# Side-chain chemistry at a PAS domain interface

A protein surface that mixes oily and polar groups poses a double problem. A binder must cover the hydrocarbon closely enough to exclude water, while offering new partners to any polar group it buries. Our target, a PAS domain-containing protein from Geobacillus, presents such a surface, formed from helices, strands and loops.

Target sequence: MVPDLKHINRFPMNNQHMLQHECVYKIALDHLYDGVFITDNECKILYVNEAYTKMSGLKYEDVVGHYVDDLESKGIFKNSTSPHVRRENKIISSIGKAKDGVEMLITGKPIYDENNELIYVVVNQRDISDLEIMRQKLIVTENKMAVVVPSRILCNVR

Starting binder sequence: SIEELVLKLLKLYEEAHKIFERRRRRRRRGDDDDEEEEEEDEKKIEEILKEMKEIAEEIEKLLKKEPANSNKAVLAAIISAIMFAEAIFKALL

Here is the predicted structure of the unmutated complex.
């Protein structure tokens, strides 16, 4: 159940000014089924939601405040999307595998200030196992009818 | 307000997810005989996703008028996650 606004505005936030005055947004992030993390323009991780910590098995405090490149050098992260978004200044989507082999759709999006300077990178991670199961059922049905599997799934994430 | 739109979008997102879970359980049971339930669910999801898209577009218009800040990054993440379900559902149905 999503809490209403008059109960939400009573939730204090610590010194994390990024989300302090918008309790509704924090609650929305923690109710998402997608893993989300947000970095600054140097790929320092500023925030991760609850779905991300569950998917990754990493704790909030072990990720927030660390640089993506440092976590990659330690083998904790692999082929991270946010450095590519930072270098290329565009939305980047890819299919990756989690540690347990689950397929994930990973999308990174740059956020700019009024001077067109990168200030944040937002990365979403979605378990697409359900879509693979649906695609397999559709392929079996369509093999009786000769149907083409749609290739547009990745293009629509933008 | 943007906050009211985000709450409405979240409510629709949760409704769509419940239907995805219901469809997942039917498929894992191998219960393909429930064609009427599948058709009703597809219609419901399509209606929900249309409304979600309209709300997301309205939020994006409002955000273009604001300077970039941490709230904008959070809203972009919320909208991206929510609209991802719409794009995948439309591509499969």
């Amino acid at each position: 159940m999503v809490p209403d606004l008059k109960h939400i505005n009573r939730f204090p936030m610590n010194n994390q000014h990024m989300l302090q005055h918008e309790c509704v947004y924090k609650i929305a992030l923690d109710h998402l089924y997608d893993g989300v993390f947000i970095t600054d323009n140097e790929c320092k991780i500023l925030y991760v939601n609850e779905a991300y910590t569950k998917m990754s098995g990493l704790k909030y405090e072990d990720v927030v405040g660390h640089y993506v490149d440092d976590l990659e050098s330690k083998g904790i992260f692999k082929n991270s999307t946010s450095p590519h978004v930072r270098r290329e200044n565009k939305i980047i989507s890819s299919i990756g595998k989690a540690k347990d082999g689950v397929e994930m759709l990973i999308t990174g999006k740059p956020i700019y200030d009024e001077n067109n300077e990168l200030i944040y990178v937002v990365v979403n991670q979605r378990d697409i196992s359900d879509l693979e199961i649906m695609r397999q059922k559709l392929i079996v049905t369509e093999n009786k009818m000769a149907v083409v599997v749609p290739s547009r799934i990745l293009c629509n994430v933008r | 307000s943007i906050e009211e739109l985000v709450l409405k979008l979240l409510k629709l997102y949760e409704e769509a997810h419940k239907i995805f879970e219901r469809r997942r359980r039917r498929r894992r049971r191998g219960d393909d005989d429930d064609e009427e339930e599948e058709e009703e669910d597809e219609k419901k999801i399509e209606e929900i996703l249309k409304e979600m898209k309209e709300i997301a577009e309205e939020i994006e218009k409002l955000l273009k008028k604001e300077p970039a800040n941490s709230n904008k990054a959070v809203l972009a993440a919320i909208i991206s996650a929510i609209m991802f379900a719409e794009a995948i559902f439309k591509a499969l149905l």

The 93-residue minibinder meets the target mainly through its first and third helices. Each variant is compared with the baseline, the best design up to that point. All structures and effects on binding described here are computed, not measured.

## 1. I2V/L7M

I2V/L7M leaves predicted affinity essentially unchanged. In the binder's first helix, V2 grazes target Y25 as isoleucine does, and M7 takes over leucine's contact with target V24. Both substitutions exchange one nonpolar side chain for another, which this patch seems to tolerate. The starting design remains the baseline.

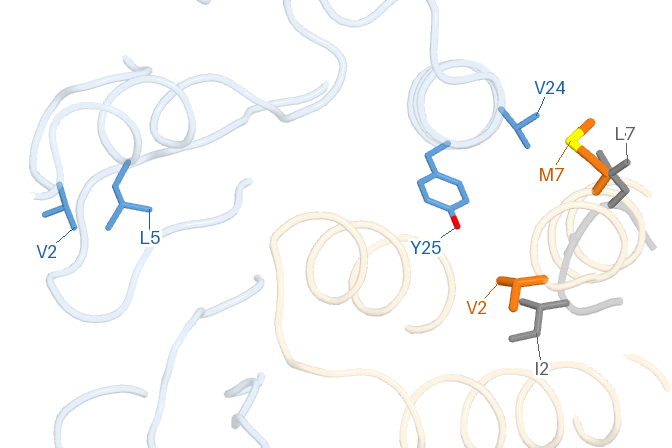
I2V/L7M near target V24 and Y25, with old side chains in gray, new ones in orange and target residues in blue. Each close-up shows one of several predicted models, with close polar atoms joined by dashes; the discussion ignores those that don't recur across predictions.

## 2. F84L

F84L scores level with the baseline and is not kept. The phenylalanine, in the binder's third helix, rests against target L105 and R126. The smaller leucine only brushes target D34, L105, T107 and N124. New contacts elsewhere, including binder I82 against target L32, may offset the looser fit.

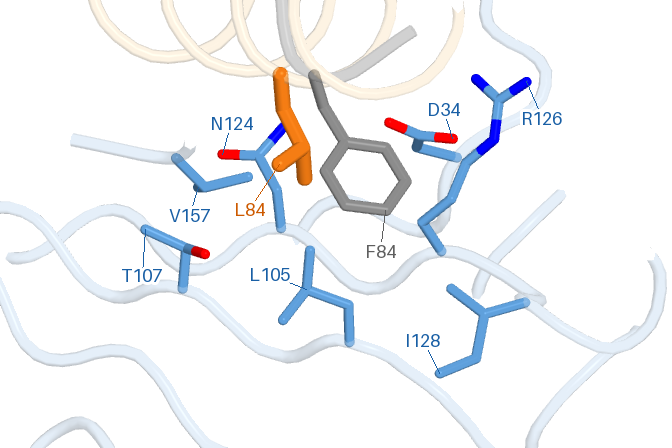
F84L with target D34, L105, T107, N124 and R126.

## 3. L92W

The calculation is indifferent to L92W, so the baseline stands. Near the end of the third helix, leucine lies against target M134 and R135. With tryptophan the binder shifts, and the large ring makes only glancing contact with target L131. A bigger side chain need not bury more surface.

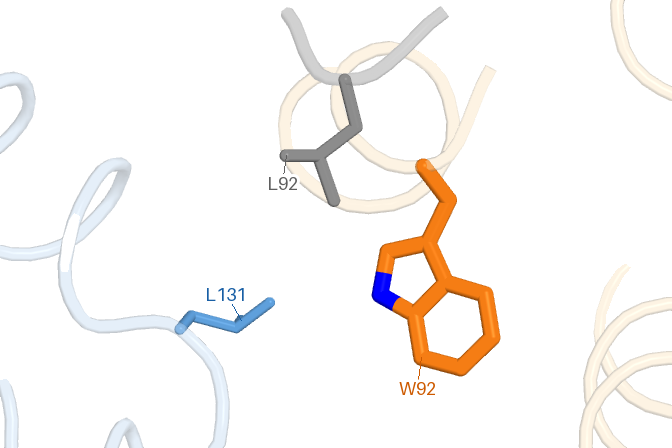
L92W near target L131, with the old binder superimposed on the new pose.

## 4. E3P/F84L

E3P/F84L is expected to bind about as well as the baseline and is set aside. Binder E3 skims target V24 and Y25, whereas proline sits firmly against target H21 and V24. Binder L84 keeps the contact with target L105 but loses R126. As F84L alone is neutral, proline appears to add little here.

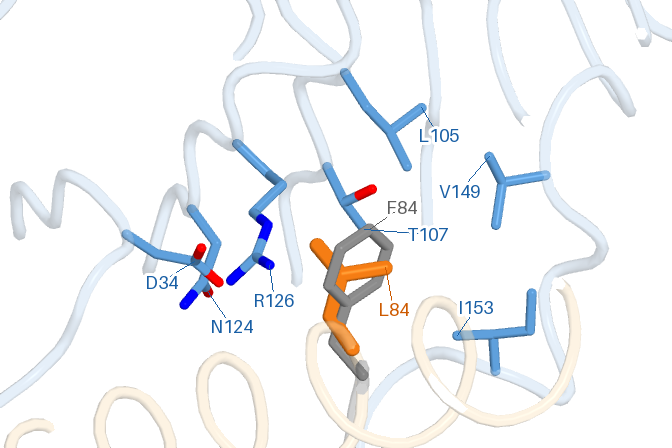
F84L, from E3P/F84L, with target L105, N124 and R126.

## 5. A81S

With A81S, predicted affinity increases sharply. Alanine, midway along the third helix, touches target D34 but offers nothing to its carboxylate. Serine keeps that contact, adds a hydrogen bond to D34 and reaches target L32. The pose shifts, and binder A77 leaves target V122. The likely lesson is that a small hydroxyl can satisfy a covered charge without crowding it. This variant becomes the baseline.

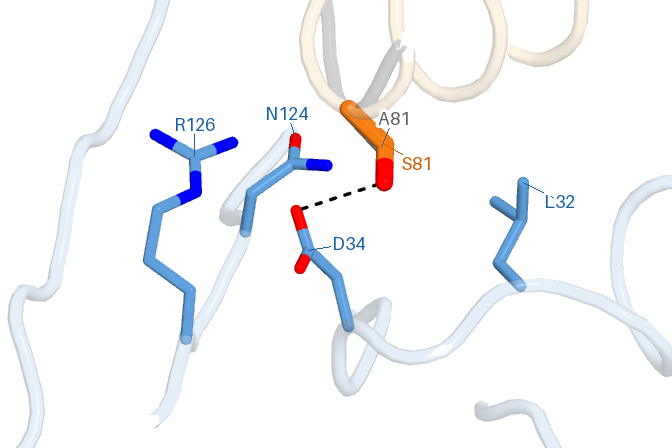
A81S with target L32, D34, N124 and R126.

## 6. L10Y

L10Y is strongly disfavored by the calculation and is discarded. Leucine in the first helix fits against A28 and H31 of a target helix. With tyrosine, the binder can no longer be placed reliably, so there are no new contacts to interpret. The longer, rigid ring may simply lack room.

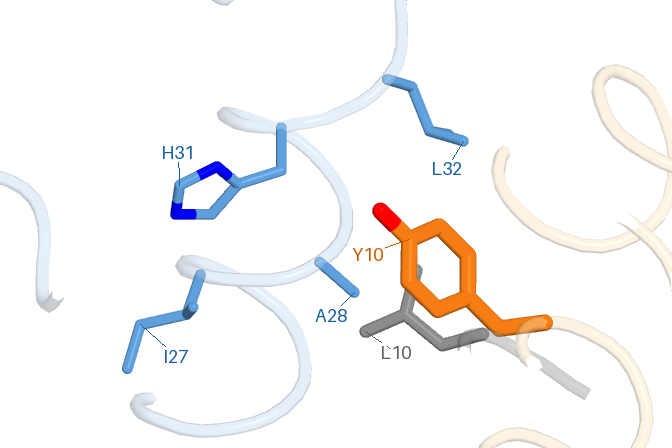
L10Y with target I27, A28, H31 and L32.

## 7. H17M

H17M scores far below the baseline, which is retained. Histidine in the first helix lies against target Y33, while methionine finds no lasting partner. Binder Y13 also loses its hydrogen bond to the backbone of Y33, and binder L10 parts from target H31. The histidine ring plausibly steadies this region in a way that a flexible chain cannot.

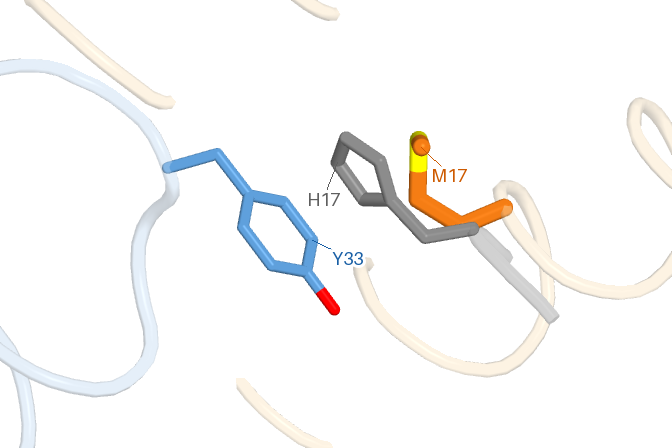
H17M beside target Y33.

## 8. F84M

F84M is expected to be a weaker binder and is not adopted. Methionine preserves phenylalanine's contacts with target L105 and R126 and even reaches target I153. The contacts therefore do not explain the decline.

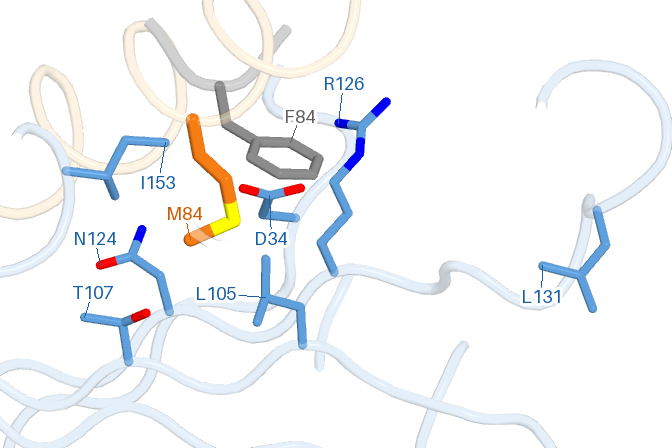
F84M with target L105, R126 and I153.

## 9. A76N

Predicted affinity holds steady with A76N, and the baseline is unchanged. Alanine in the third helix hardly reaches I111 on a target strand, and asparagine closes the gap. An amide is a poor match for hydrocarbon, however, which may cancel the benefit of closer contact.

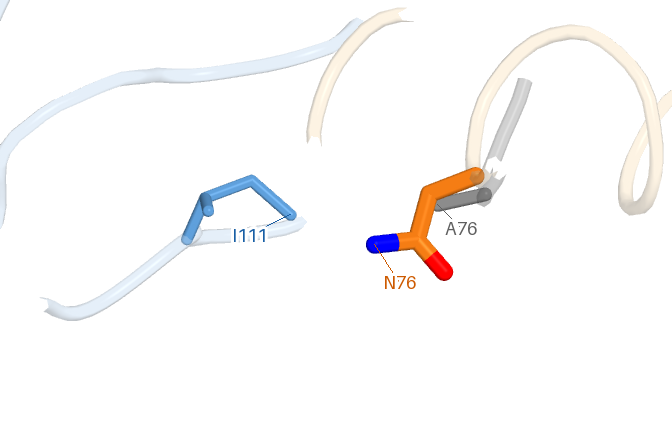
A76N beside target I111.

## 10. S70L

S70L is favored by the calculation and becomes the baseline. At the start of the third helix, serine hydrogen-bonds to target D4 and the backbone of target L5, and touches target Y120. Leucine gives up those bonds as the pose shifts. It settles against target Q16 and Y120, while its backbone hydrogen-bonds to Y120. Covering the aromatic ring may be worth more than bonds to the target's potentially mobile N-terminal segment.

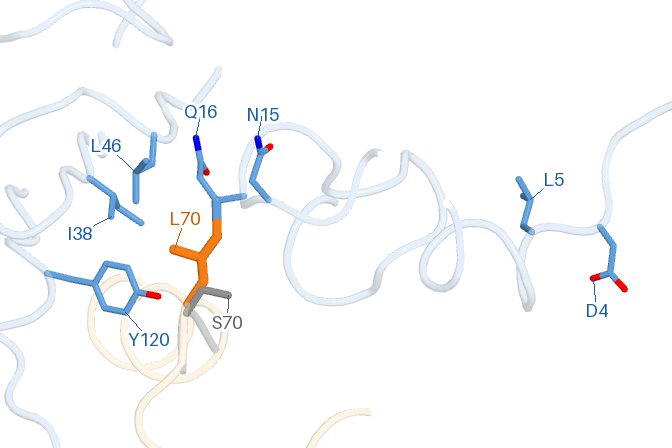
S70L with target D4, L5, Q16 and Y120.

## 11. N69F/L75Y/A77V/A91R

For N69F/L75Y/A77V/A91R, predicted affinity decreases steeply, and no substitution is kept. In the baseline, binder loop residue N69 skims target I119 and Y120. Along the third helix, L75 meets target Y25, A91 meets target M134, and A77 touches target V36 while its backbone bonds to target N124. The variant has no trustworthy pose. Every substitution adds bulk, so crowding is plausible, but none can be singled out.

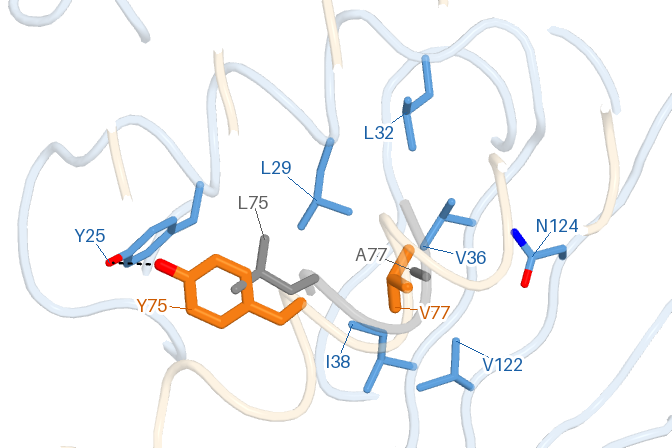
L75Y and A77V with target Y25, V36, V122 and N124.

## 12. E3P/F84M

E3P/F84M is expected to be a much weaker binder and is dropped. Proline adds target Y25 to glutamate's contact with V24, and methionine retains target L105 and R126. The losses lie elsewhere: binder Y13's hydrogen bond to target Y33, binder R24's salt bridge with target D130, and binder N71's contact with target Y25. F84M is unfavorable alone on an earlier baseline, but its share here is uncertain.

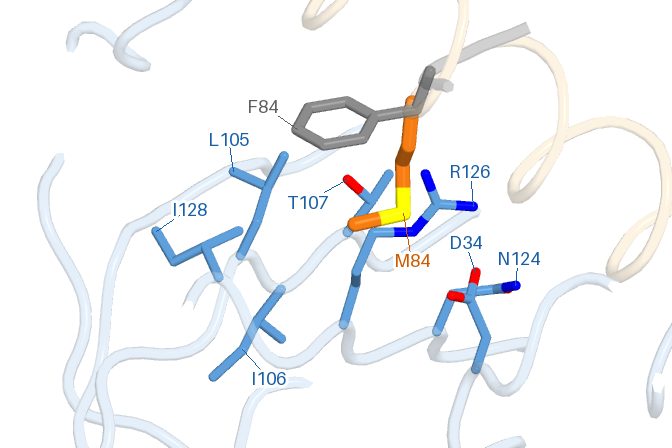
F84M, from E3P/F84M, with target D34, L105 and R126.

## 13. I78K/I88L

I78K/I88L falls far below the baseline in the calculation and is rejected. In the third helix, I78 nestles among target Y25, A28 and L29, and I88 covers target L131. No dependable pose emerges for the variant. Burying lysine's charge in an oily patch is the more likely problem, although the two substitutions are not tested separately.

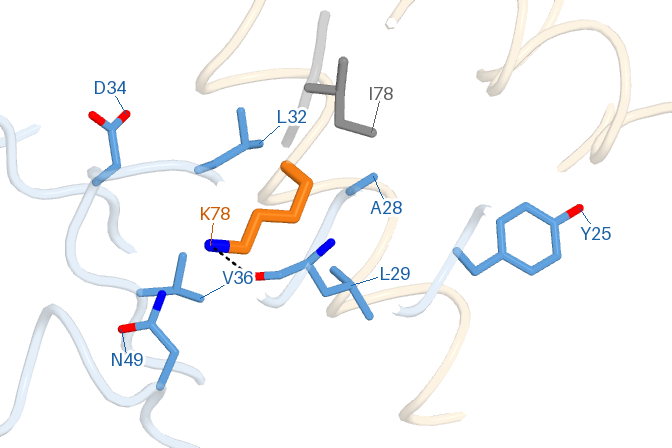
I78K with target Y25, A28, L29 and L32.

## 14. E3P/V74A

E3P/V74A scores above the baseline, and both substitutions are carried forward. Glutamate touches target V24, whereas proline spans target H21, V24 and Y25. Trimming binder V74 to alanine loosens its contact with target Y25 and L29. Meanwhile binder A73 gains target I38, and binder A91 leaves target M134. The smaller side chain may let the third helix reseat. Since E3P also appears in neutral and unfavorable pairs, it cannot simply be given the credit.

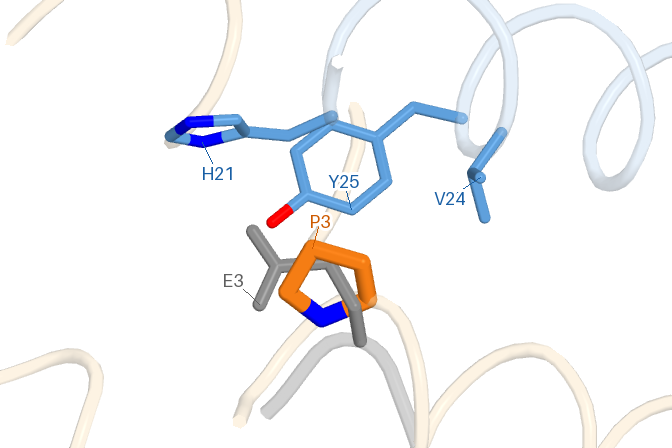
E3P, from E3P/V74A, with target H21, V24 and Y25.

## 15. E14L/A76V/F84M/A85S

Predicted affinity increases with E14L/A76V/F84M/A85S, and all four substitutions are kept. Binder L14, like the glutamate it replaces, only grazes target H31 and Y33. V76 makes fuller contact with target I111 than alanine does, and M84 retains target L105 and R126. Binder A85 has no steady partner, but serine hydrogen-bonds to R126.

The pose shifts: binder S81 gains hydrogen bonds to target N124 and, through its backbone, R126, while binder S80 loses its bonds to R126. This rearranged network may contribute, but no substitution is isolated, and the result does not show that F84M itself helps.

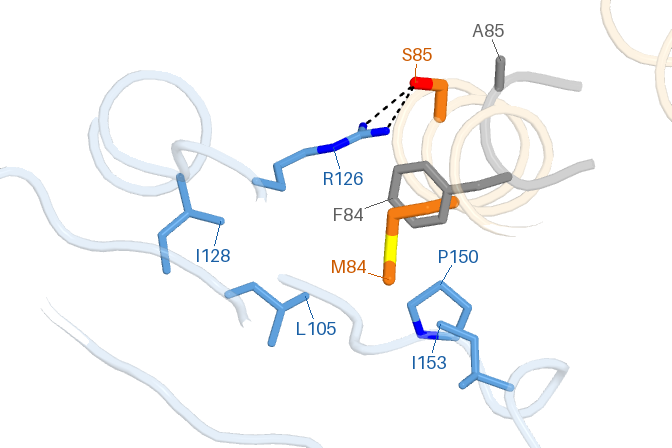
F84M and A85S with target L105, R126 and I153.

## What the predictions favor

The best design overall is variant 15, which carries E3P/E14L/S70L/V74A/A76V/A81S/F84M/A85S. It has a confidently modelled interface and is expected to be a much stronger binder than the starting design.

Final binder sequence: SIPELVLKLLKLYLEAHKIFERRRRRRRRGDDDDEEEEEEDEKKIEEILKEMKEIAEEIEKLLKKEPANLNKAALVAIISSIMMSEAIFKALL

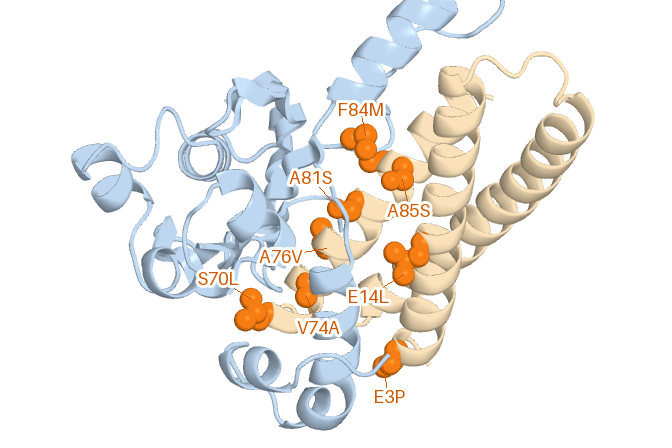
The final complex, with the target in pale blue, the binder in pale orange and side chains that differ from the start as orange spheres.

The predictions favor a nonpolar face over the target helix bearing V24, Y25, A28 and L29, supplied by binder P3, V6, L7, L10, L75 and I78. Beside it, binder Y13 and H17 hold target Y33. Leucine at binder position 70 suits target Y120, and the nearby positions 73, 74 and 77 are small in the best design. Binder V76, M84, I88 and L92 cover further nonpolar spots, though positions 84 and 92 tolerate some change.

Polar target groups appear to want compact partners. The clearest case is serine at binder position 81, facing target D34. In the final model, binder S80 and S85 also bond to target K109 and R126, and binder R24 pairs with target D130.

The calculations argue against tyrosine at binder position 10, methionine at 17, and methionine at 84 as a lone substitution. More tentatively, because the evidence comes from combined substitutions, they argue against a charge at 78 and against enlarging several side chains in and around the third helix at once.